The target was acylphosphatase from Collinsella.

Target sequence (residues written without a prefix): MTPQTCVDEILSAGSTEDIIRVHVLFCGPVQGVGFRWNMQSFAEEAGVAGWVKNLPDGATVEAELEGTRIAVAQLIARMDAHYEQFDAWFPSRFEVGSWREVSLQHDTSFTVRR

Starting antibody Fv (heavy chain H: and light chain L:, each numbered sequentially): VH: QVQLQESGPGLVKPSETLSLTCTVSGFSLTNYYNHWVRQAPGKGLEWLGVINQNGGIIYNTPFTSRLTISVDTSKNQFSLKLSSVTAADTAVYYCARMWDFIIDHWGQGTLVTVSS VL: EIVLTQSPDFQSVTPKEKVTITCRASQSVIKYFHWYQQKPDQSPKLLIKHATTLESGIPSRFSGSGSGTDFTLTINSLEAEDAATYYCQQVFSPPVTFGQGTKLEIK

In silico complex, binder last:
Amino acid sequence: MTPQTCVDEILSAGSTEDIIRVHVLFCGPVQGVGFRWNMQSFAEEAGVAGWVKNLPDGATVEAELEGTRIAVAQLIARMDAHYEQFDAWFPSRFEVGSWREVSLQHDTSFTVRR
Amino acid sequence: QVQLQESGPGLVKPSETLSLTCTVSGFSLTNYYNHWVRQAPGKGLEWLGVINQNGGIIYNTPFTSRLTISVDTSKNQFSLKLSSVTAADTAVYYCARMWDFIIDHWGQGTLVTVSS
Amino acid sequence: EIVLTQSPDFQSVTPKEKVTITCRASQSVIKYFHWYQQKPDQSPKLLIKHATTLESGIPSRFSGSGSGTDFTLTINSLEAEDAATYYCQQVFSPPVTFGQGTKLEIK
């Protein structure tokens, strides 16, 4: 699904002020392009906790994002907008392979995992 | 274990083509962005260009008419050719590896002198 | 093209002093910003990545701060081996650009 479709689905699933945690798979040219570091930076600004890591397949980034529904959705939208705007290097767009709500972990920070 | 090594002639005549090869070990070129950077004696660092995992290339604007970057994945090598050189092209030339928009490893550098 | 301006260009310092080097970008680079050390006749060495993260194997006396346009490299207790030229770098947008360098010498 496109990042915008993912954002719309997350926002329609409940109230914008709900505290949620989502598991997300990001697909495409997402490894070796600063994706995880950008997500950490944007998550810190948005008050979203959790983690992000590269999967061994070389093509997928896995994350868990915990915060208000609106903050989680806006984080994904901001990642999409950044990669569209950052096309000065090479065209780089990502898709969302899957997302689902998961149990809260009450994380207080956002970490990049290896 | 990650290593990059520049090689090529250290002396090039004006108007000729400067040609360098970077041989890498401990990683596959096709998994990284790879850069050429130079440094004139006593001066700062000047970025020349990059080649990505898919063979996409960006050159620094002043060099677009003279610079060619290429890759030989079977040899784990990438190369630089700079045509029509002058004394202003005298520099130490570095190859470098980038992952996640961090240049984390540099070659030792090779001095190329442009002189008649 | 994003211009990086370092300050100072040169500093002669006494061992164990605190050293601060600044770098200002002509536009925001977010955290696509790194610091390098270069000793005479050596290649650049990565010190600080993403503006604030210490590279593995770099002594803890080195630290980086800032985001956006204003960045600082700090050496808390200078050692003789820290005599080198220091460069800031942005990789937010091509061309990749570097600051003009800051040369540190030990008195």

Every structure and effect described here came from computer prediction, and nothing was measured in the lab.

The first step put arginine in place of H:Gln53, a CDR-H2 residue that only grazed the target's Gln31. The swap was predicted to be strongly beneficial, and this design became the current lead. Arginine formed a hydrogen bond to the backbone of Gln31, probably helped by its longer reach. Packing against Phe90 also shifted, passing from H:Tyr33, H:Val50 and H:Asn52 to H:Phe101.

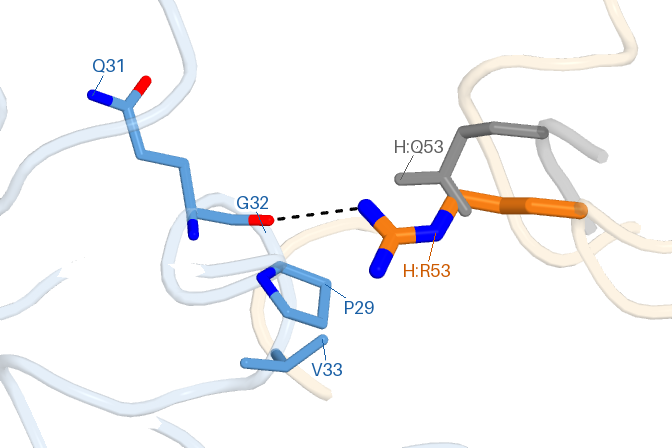
Arginine (orange) in place of H:Gln53 (gray), with the target's Pro29, Gln31, Gly32 and Val33 in blue. Throughout, dashed lines are the polar contacts of just the one model drawn; a bond that most other predictions lack is treated as absent in the text.

Next came proline in place of H:Arg53, the residue now bonded to the Gln31 backbone. This was predicted to be strongly deleterious, so arginine stayed. Proline made no lasting contact with the target. It cannot donate a hydrogen bond, and its ring may also have forced the loop into a less suitable shape.

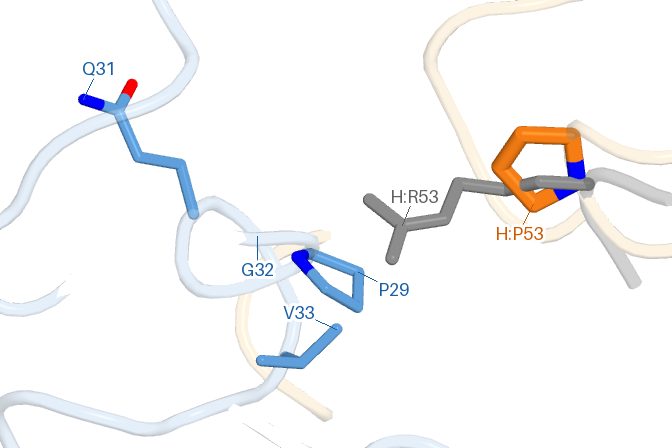
Proline in place of H:Arg53, with target residues Pro29, Gln31, Gly32 and Val33.

Step three paired tyrosine in place of H:Asn52 with phenylalanine in place of H:Ile102. The asparagine, in CDR-H2, had hydrogen-bonded to the backbone of Ala88, while the CDR-H3 isoleucine had brushed Trp37. The pair was predicted to be deleterious and was dropped. Tyrosine bonded to the Trp89 backbone and lay against Trp89 and Phe90, but phenylalanine found no steady partner. H:His35 lost Trp89, L:His50 lost Trp37, and H:Asp100 lost a hydrogen bond to Gly32. The added bulk may have unsettled these contacts, though neither swap could be blamed alone.

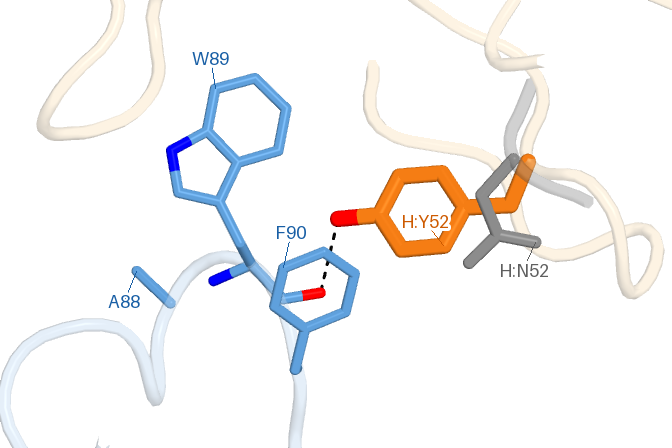
Tyrosine in place of H:Asn52 near the target's Ala88, Trp89 and Phe90, with the old binder laid onto the new pose.

In step four, glycine went in place of H:Phe101, whose ring reached from CDR-H3 to Val33, Trp89 and Phe90. The predicted effect was strongly deleterious, and the current lead stood. The complex could no longer be modelled with confidence. Removing the side chain presumably took away a hydrophobic bridge between two target loops.

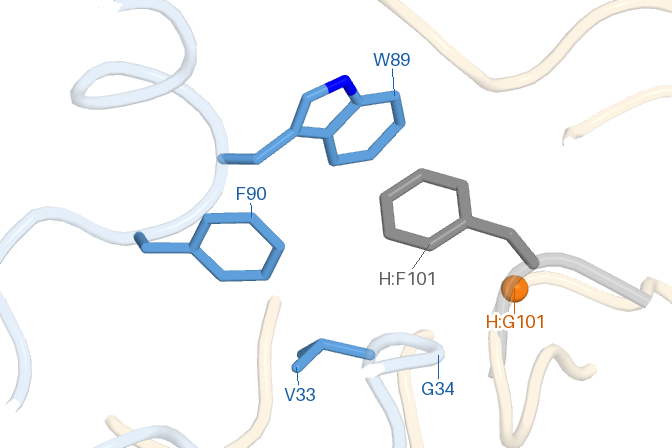
Glycine in place of H:Phe101, with target residues Val33, Gly34, Trp89 and Phe90.

Step five introduced tyrosine in place of H:Trp99 in CDR-H3 and alanine in place of L:Pro94 in CDR-L3. The tryptophan had rested on Gln31 and Gly32, and the proline on Trp89. Together the swaps were predicted to be beneficial, and both entered the current lead. Tyrosine stayed against Gly32 and added a hydrogen bond to Asn54, on a target strand, while alanine still touched Trp89. The new bond was a plausible source of the gain, but the swaps were not tested separately.

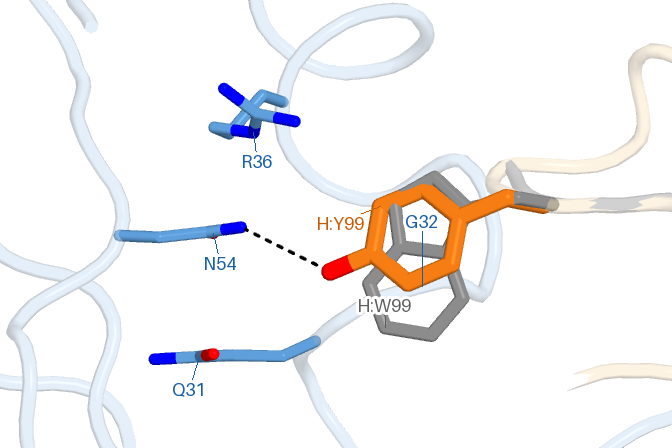
Tyrosine in place of H:Trp99, with target residues Gln31, Gly32, Arg36 and Asn54.

Tryptophan was then tried in place of L:Ala94, which sat against Trp89. Predicted to be strongly deleterious, the swap was discarded. No reliable arrangement of the complex emerged. Since both proline and alanine had fitted here, the likeliest explanation was too little room for a large indole ring.

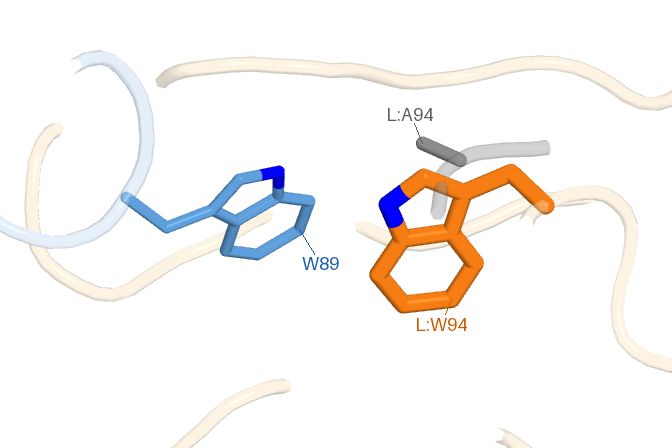
Tryptophan in place of L:Ala94, with the target's Trp89.

Step seven put histidine in place of H:Phe101, which still contacted Val33, Trp89 and Phe90. This was predicted to be deleterious, and phenylalanine remained. Histidine touched the same residues, so the contacts alone did not explain the decline. Its smaller, more polar ring probably suited this greasy patch less well, while still filling space that glycine had left empty.

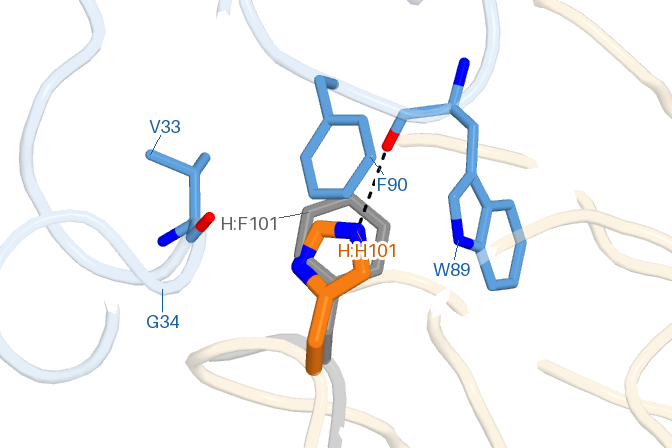
Histidine in place of H:Phe101, with target residues Val33, Gly34, Trp89 and Phe90.

Step eight combined tryptophan in place of H:Val50, tyrosine in place of L:Thr53 and tyrosine in place of L:Phe92. The CDR-H2 valine had touched Trp89, the CDR-L2 threonine had touched Trp37, and the CDR-L3 phenylalanine had bonded to Trp89 through its own backbone. The combination was predicted to be deleterious, and none of it was kept. All three positions held their old contacts. L:Tyr53 also reached Gln40 and hydrogen-bonded to Glu44, and L:Tyr92 met Phe86. However, H:His35 and H:Met98 came away from Trp89, and H:Tyr33 lost its bond to that residue's backbone. Disturbance around Trp89 may have outweighed the gains elsewhere.

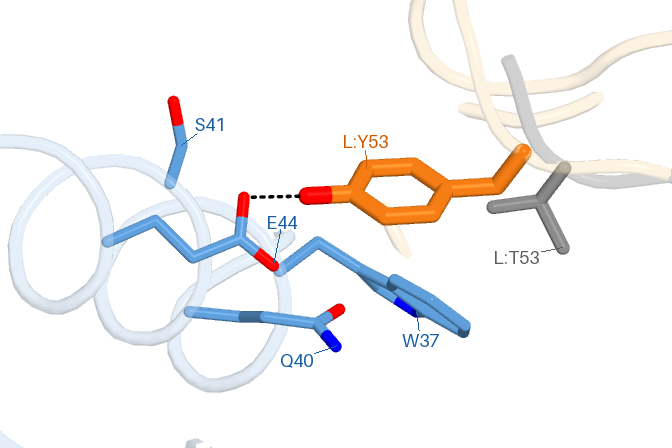
Tyrosine in place of L:Thr53, with target residues Trp37, Gln40, Ser41 and Glu44.

In step nine, histidine stood in place of H:Ile58, a CDR-H2 residue lying against Ala88 and Trp89. The swap came out as deleterious in the prediction, leaving the current lead unchanged. Histidine only skimmed Ala88 and no longer packed against Trp89, which suggested that a branched hydrocarbon fitted this spot better than a flat, polar ring.

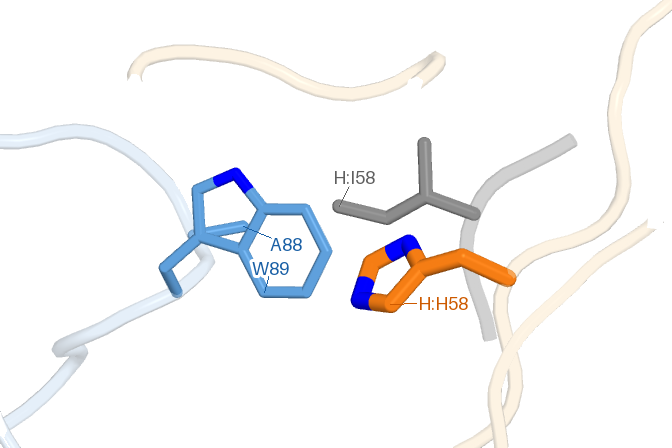
Histidine in place of H:Ile58, with target residues Ala88 and Trp89.

Step ten put serine in place of H:Asp100 and methionine in place of H:Phe101. The aspartate had hydrogen-bonded to the backbone of Gly32, Val33 and Gly34, nestling against both glycines. It had also formed a salt bridge with Arg36 and both touched and bonded to Trp37. The phenylalanine had covered Val33, Trp89 and Phe90. This double swap in CDR-H3 was predicted to be strongly deleterious and was set aside. The modelled complex was too uncertain to read contacts from. Serine lacks aspartate's charge and reach, and methionine lacks a rigid ring, so either loss or both could have been responsible.

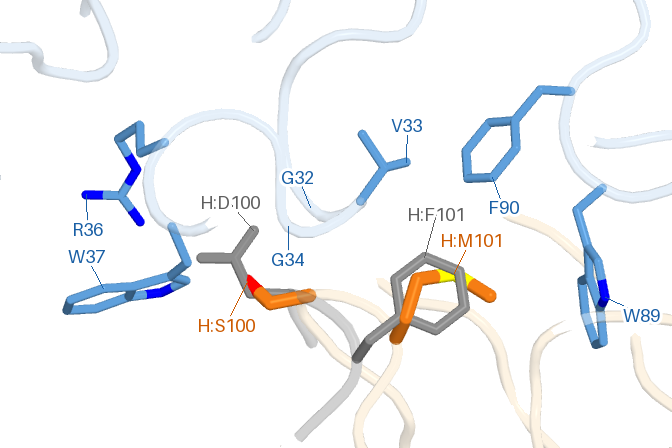
Serine in place of H:Asp100 and methionine in place of H:Phe101, with target residues Gly32, Val33, Gly34, Arg36, Trp37, Trp89 and Phe90.

Step eleven brought phenylalanine in place of H:Tyr33 in CDR-H1, along with glutamate in place of L:Ile30 and arginine in place of L:Lys31 in CDR-L1. The tyrosine had leaned on Trp89 and bonded to its backbone. The isoleucine had only grazed Phe42 and His82, and the lysine Ser41 and Glu44. The set was predicted to be beneficial, and all three swaps joined the current lead.

H:Phe33 now lay against Phe90, L:Glu30 lightly touched His82 and Gln85, and L:Arg31 had no consistent partner. Elsewhere, H:Phe101 gained Phe86, L:Phe92 gained Gln85, and L:Tyr32 moved its packing from Asn38 to Trp37. H:Val50 lost Trp89, and H:Asp100 lost a bond to Gly32. The interface may have settled into a better overall fit, but no single swap could take the credit.

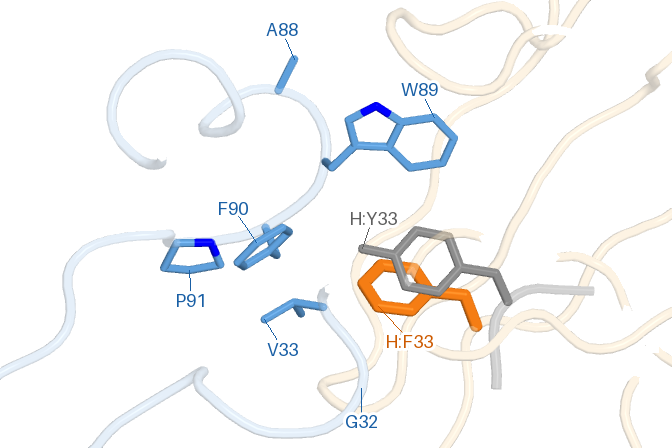
Phenylalanine in place of H:Tyr33, with target residues Gly32, Val33, Ala88, Trp89, Phe90 and Pro91.

Step twelve tried leucine in place of H:Phe33, glycine in place of H:Asn52 and phenylalanine in place of L:His50. H:Phe33 had rested on Phe90, the asparagine had brushed Trp89 and Phe90, and the CDR-L2 histidine had met Trp37. A strongly deleterious effect was predicted, so the current lead stayed. Leucine contacted Trp89 and Phe90, L:Phe50 kept Trp37, and glycine made no stable contact. H:Asp100 gained bonds to Gly32 and Trp37, and H:Ile102 reached Trp37, while L:Tyr32 lost Trp37 and L:Phe92 lost Gln85. These mixed changes did not account for so large a drop. A looser CDR-H2 caused by glycine was one possibility.

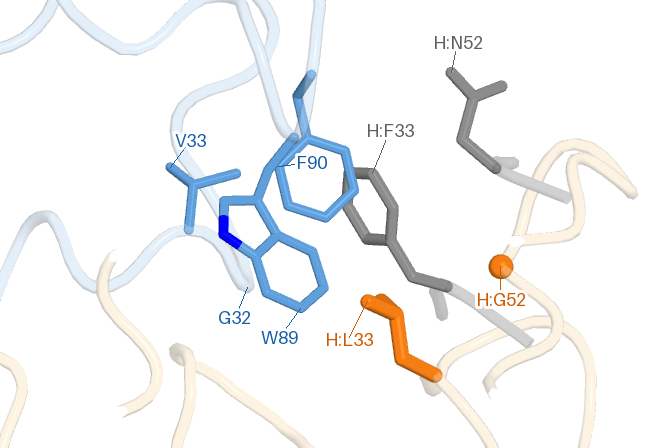
Leucine in place of H:Phe33 and glycine in place of H:Asn52, with target residues Gly32, Val33, Trp89 and Phe90.

Leucine next went in place of L:Val96, a CDR-L3 residue in contact with Trp89. The swap was predicted to be deleterious and was not carried forward. Leucine still touched Trp89, but L:Tyr32 came off Trp37. The longer side chain may have nudged the light chain out of position.

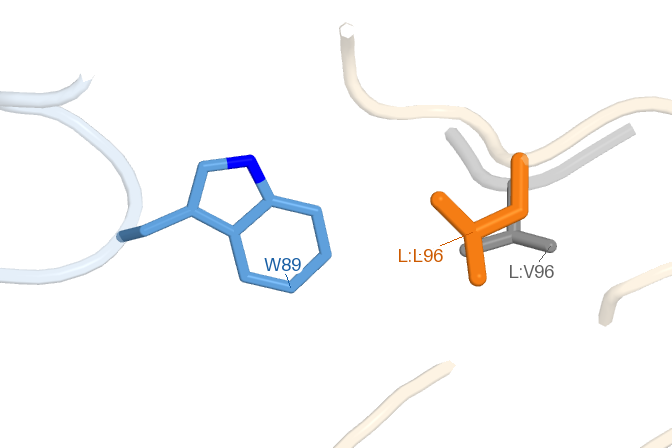
Leucine in place of L:Val96, with the target's Trp89.

Step fourteen put leucine in place of H:Asn52, which made only glancing contact with Trp89 and Phe90. It was predicted to be beneficial and became part of the current lead. Leucine packed against Trp89, and H:Val50 regained its contact there. In exchange, H:Phe33 left Phe90, H:Ile58 left Trp89, and the L:Phe92 backbone lost its bond to Trp89. A medium-sized nonpolar side chain probably suited the indole better than an amide did. Tyrosine and glycine might have been too large and too small, though both had come with other swaps.

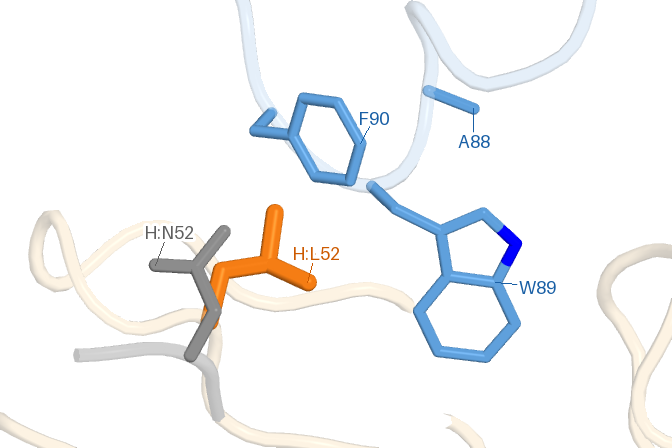
Leucine in place of H:Asn52, with target residues Ala88, Trp89 and Phe90.

In step fifteen, aspartate went in place of H:Phe33, which by then lay against Trp89. This was predicted to be strongly deleterious, and phenylalanine was retained. Aspartate scarcely reached Phe90. Although H:Leu52 picked up Phe90 and H:Arg53 touched and bonded to Gly32, both L:Glu30 and L:Phe92 lost Gln85. The likely cost lay in removing a ring and setting a charge beside an aromatic patch.

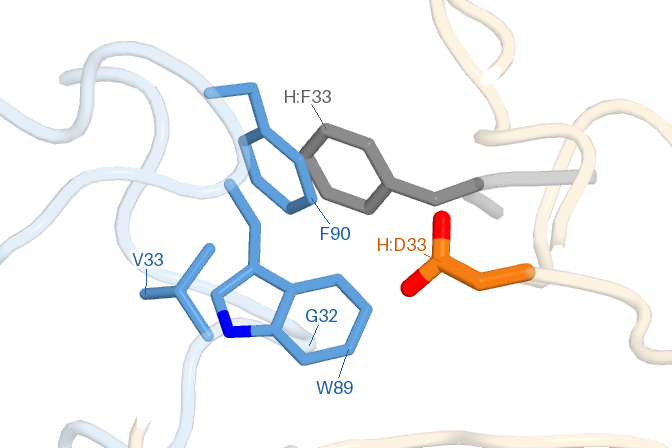
Aspartate in place of H:Phe33, with target residues Gly32, Val33, Trp89 and Phe90.

The best design overall was the one from step fourteen. It differed from the start at H:Phe33, H:Leu52, H:Arg53, H:Tyr99, L:Glu30, L:Arg31 and L:Ala94. Together these swaps were predicted to be strongly beneficial, and the interface was modelled with confidence.

Final sequence: VH: QVQLQESGPGLVKPSETLSLTCTVSGFSLTNYFNHWVRQAPGKGLEWLGVILRNGGIIYNTPFTSRLTISVDTSKNQFSLKLSSVTAADTAVYYCARMYDFIIDHWGQGTLVTVSS VL: EIVLTQSPDFQSVTPKEKVTITCRASQSVERYFHWYQQKPDQSPKLLIKHATTLESGIPSRFSGSGSGTDFTLTINSLEAEDAATYYCQQVFSAPVTFGQGTKLEIK

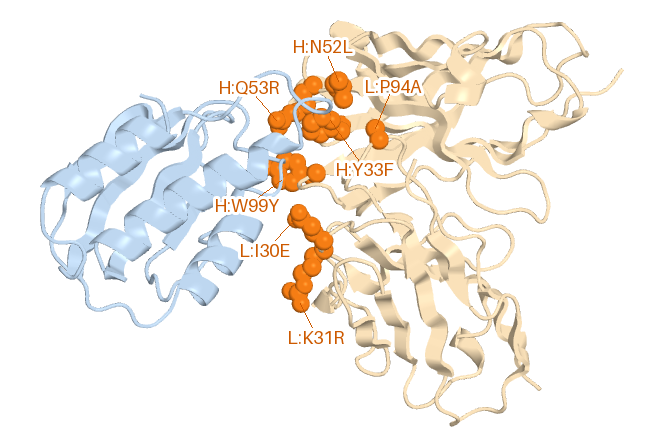
The whole final complex, with the target in pale blue, the binder in pale orange and the side chains that differ from the start as orange spheres.

Against this target, the predictions favored a binder that held the Gln31 to Gly34 loop with hydrogen bonds and surrounded Trp89 with mostly nonpolar side chains. On the polar side, that meant a long hydrogen-bond donor at H:53, and the best design also had aspartate at H:100 facing the loop backbone and Arg36, and tyrosine at H:99 reaching Asn54. Neither of those two positions was changed alone. Between the loops, H:101 did best with a hydrophobic aromatic ring.

Around Trp89, the favored residues were an aromatic at H:33, leucine at H:52, isoleucine at H:58 and compact side chains at L:94 and L:96, supported by H:His35, H:Val50 and H:Met98. The light chain covered the neighboring surface, with L:His50 on Trp37, L:Tyr32 bonded to Asn38 and His82, and L:Glu30 and L:Phe92 at Gln85.

The predictions disfavored proline at H:53, a negative charge at H:33, histidine at H:58, a smaller or more polar residue at H:101, and extra bulk at L:94 or L:96. They also gave no net reward for the larger rings that added contacts while established ones around Trp89 were lost.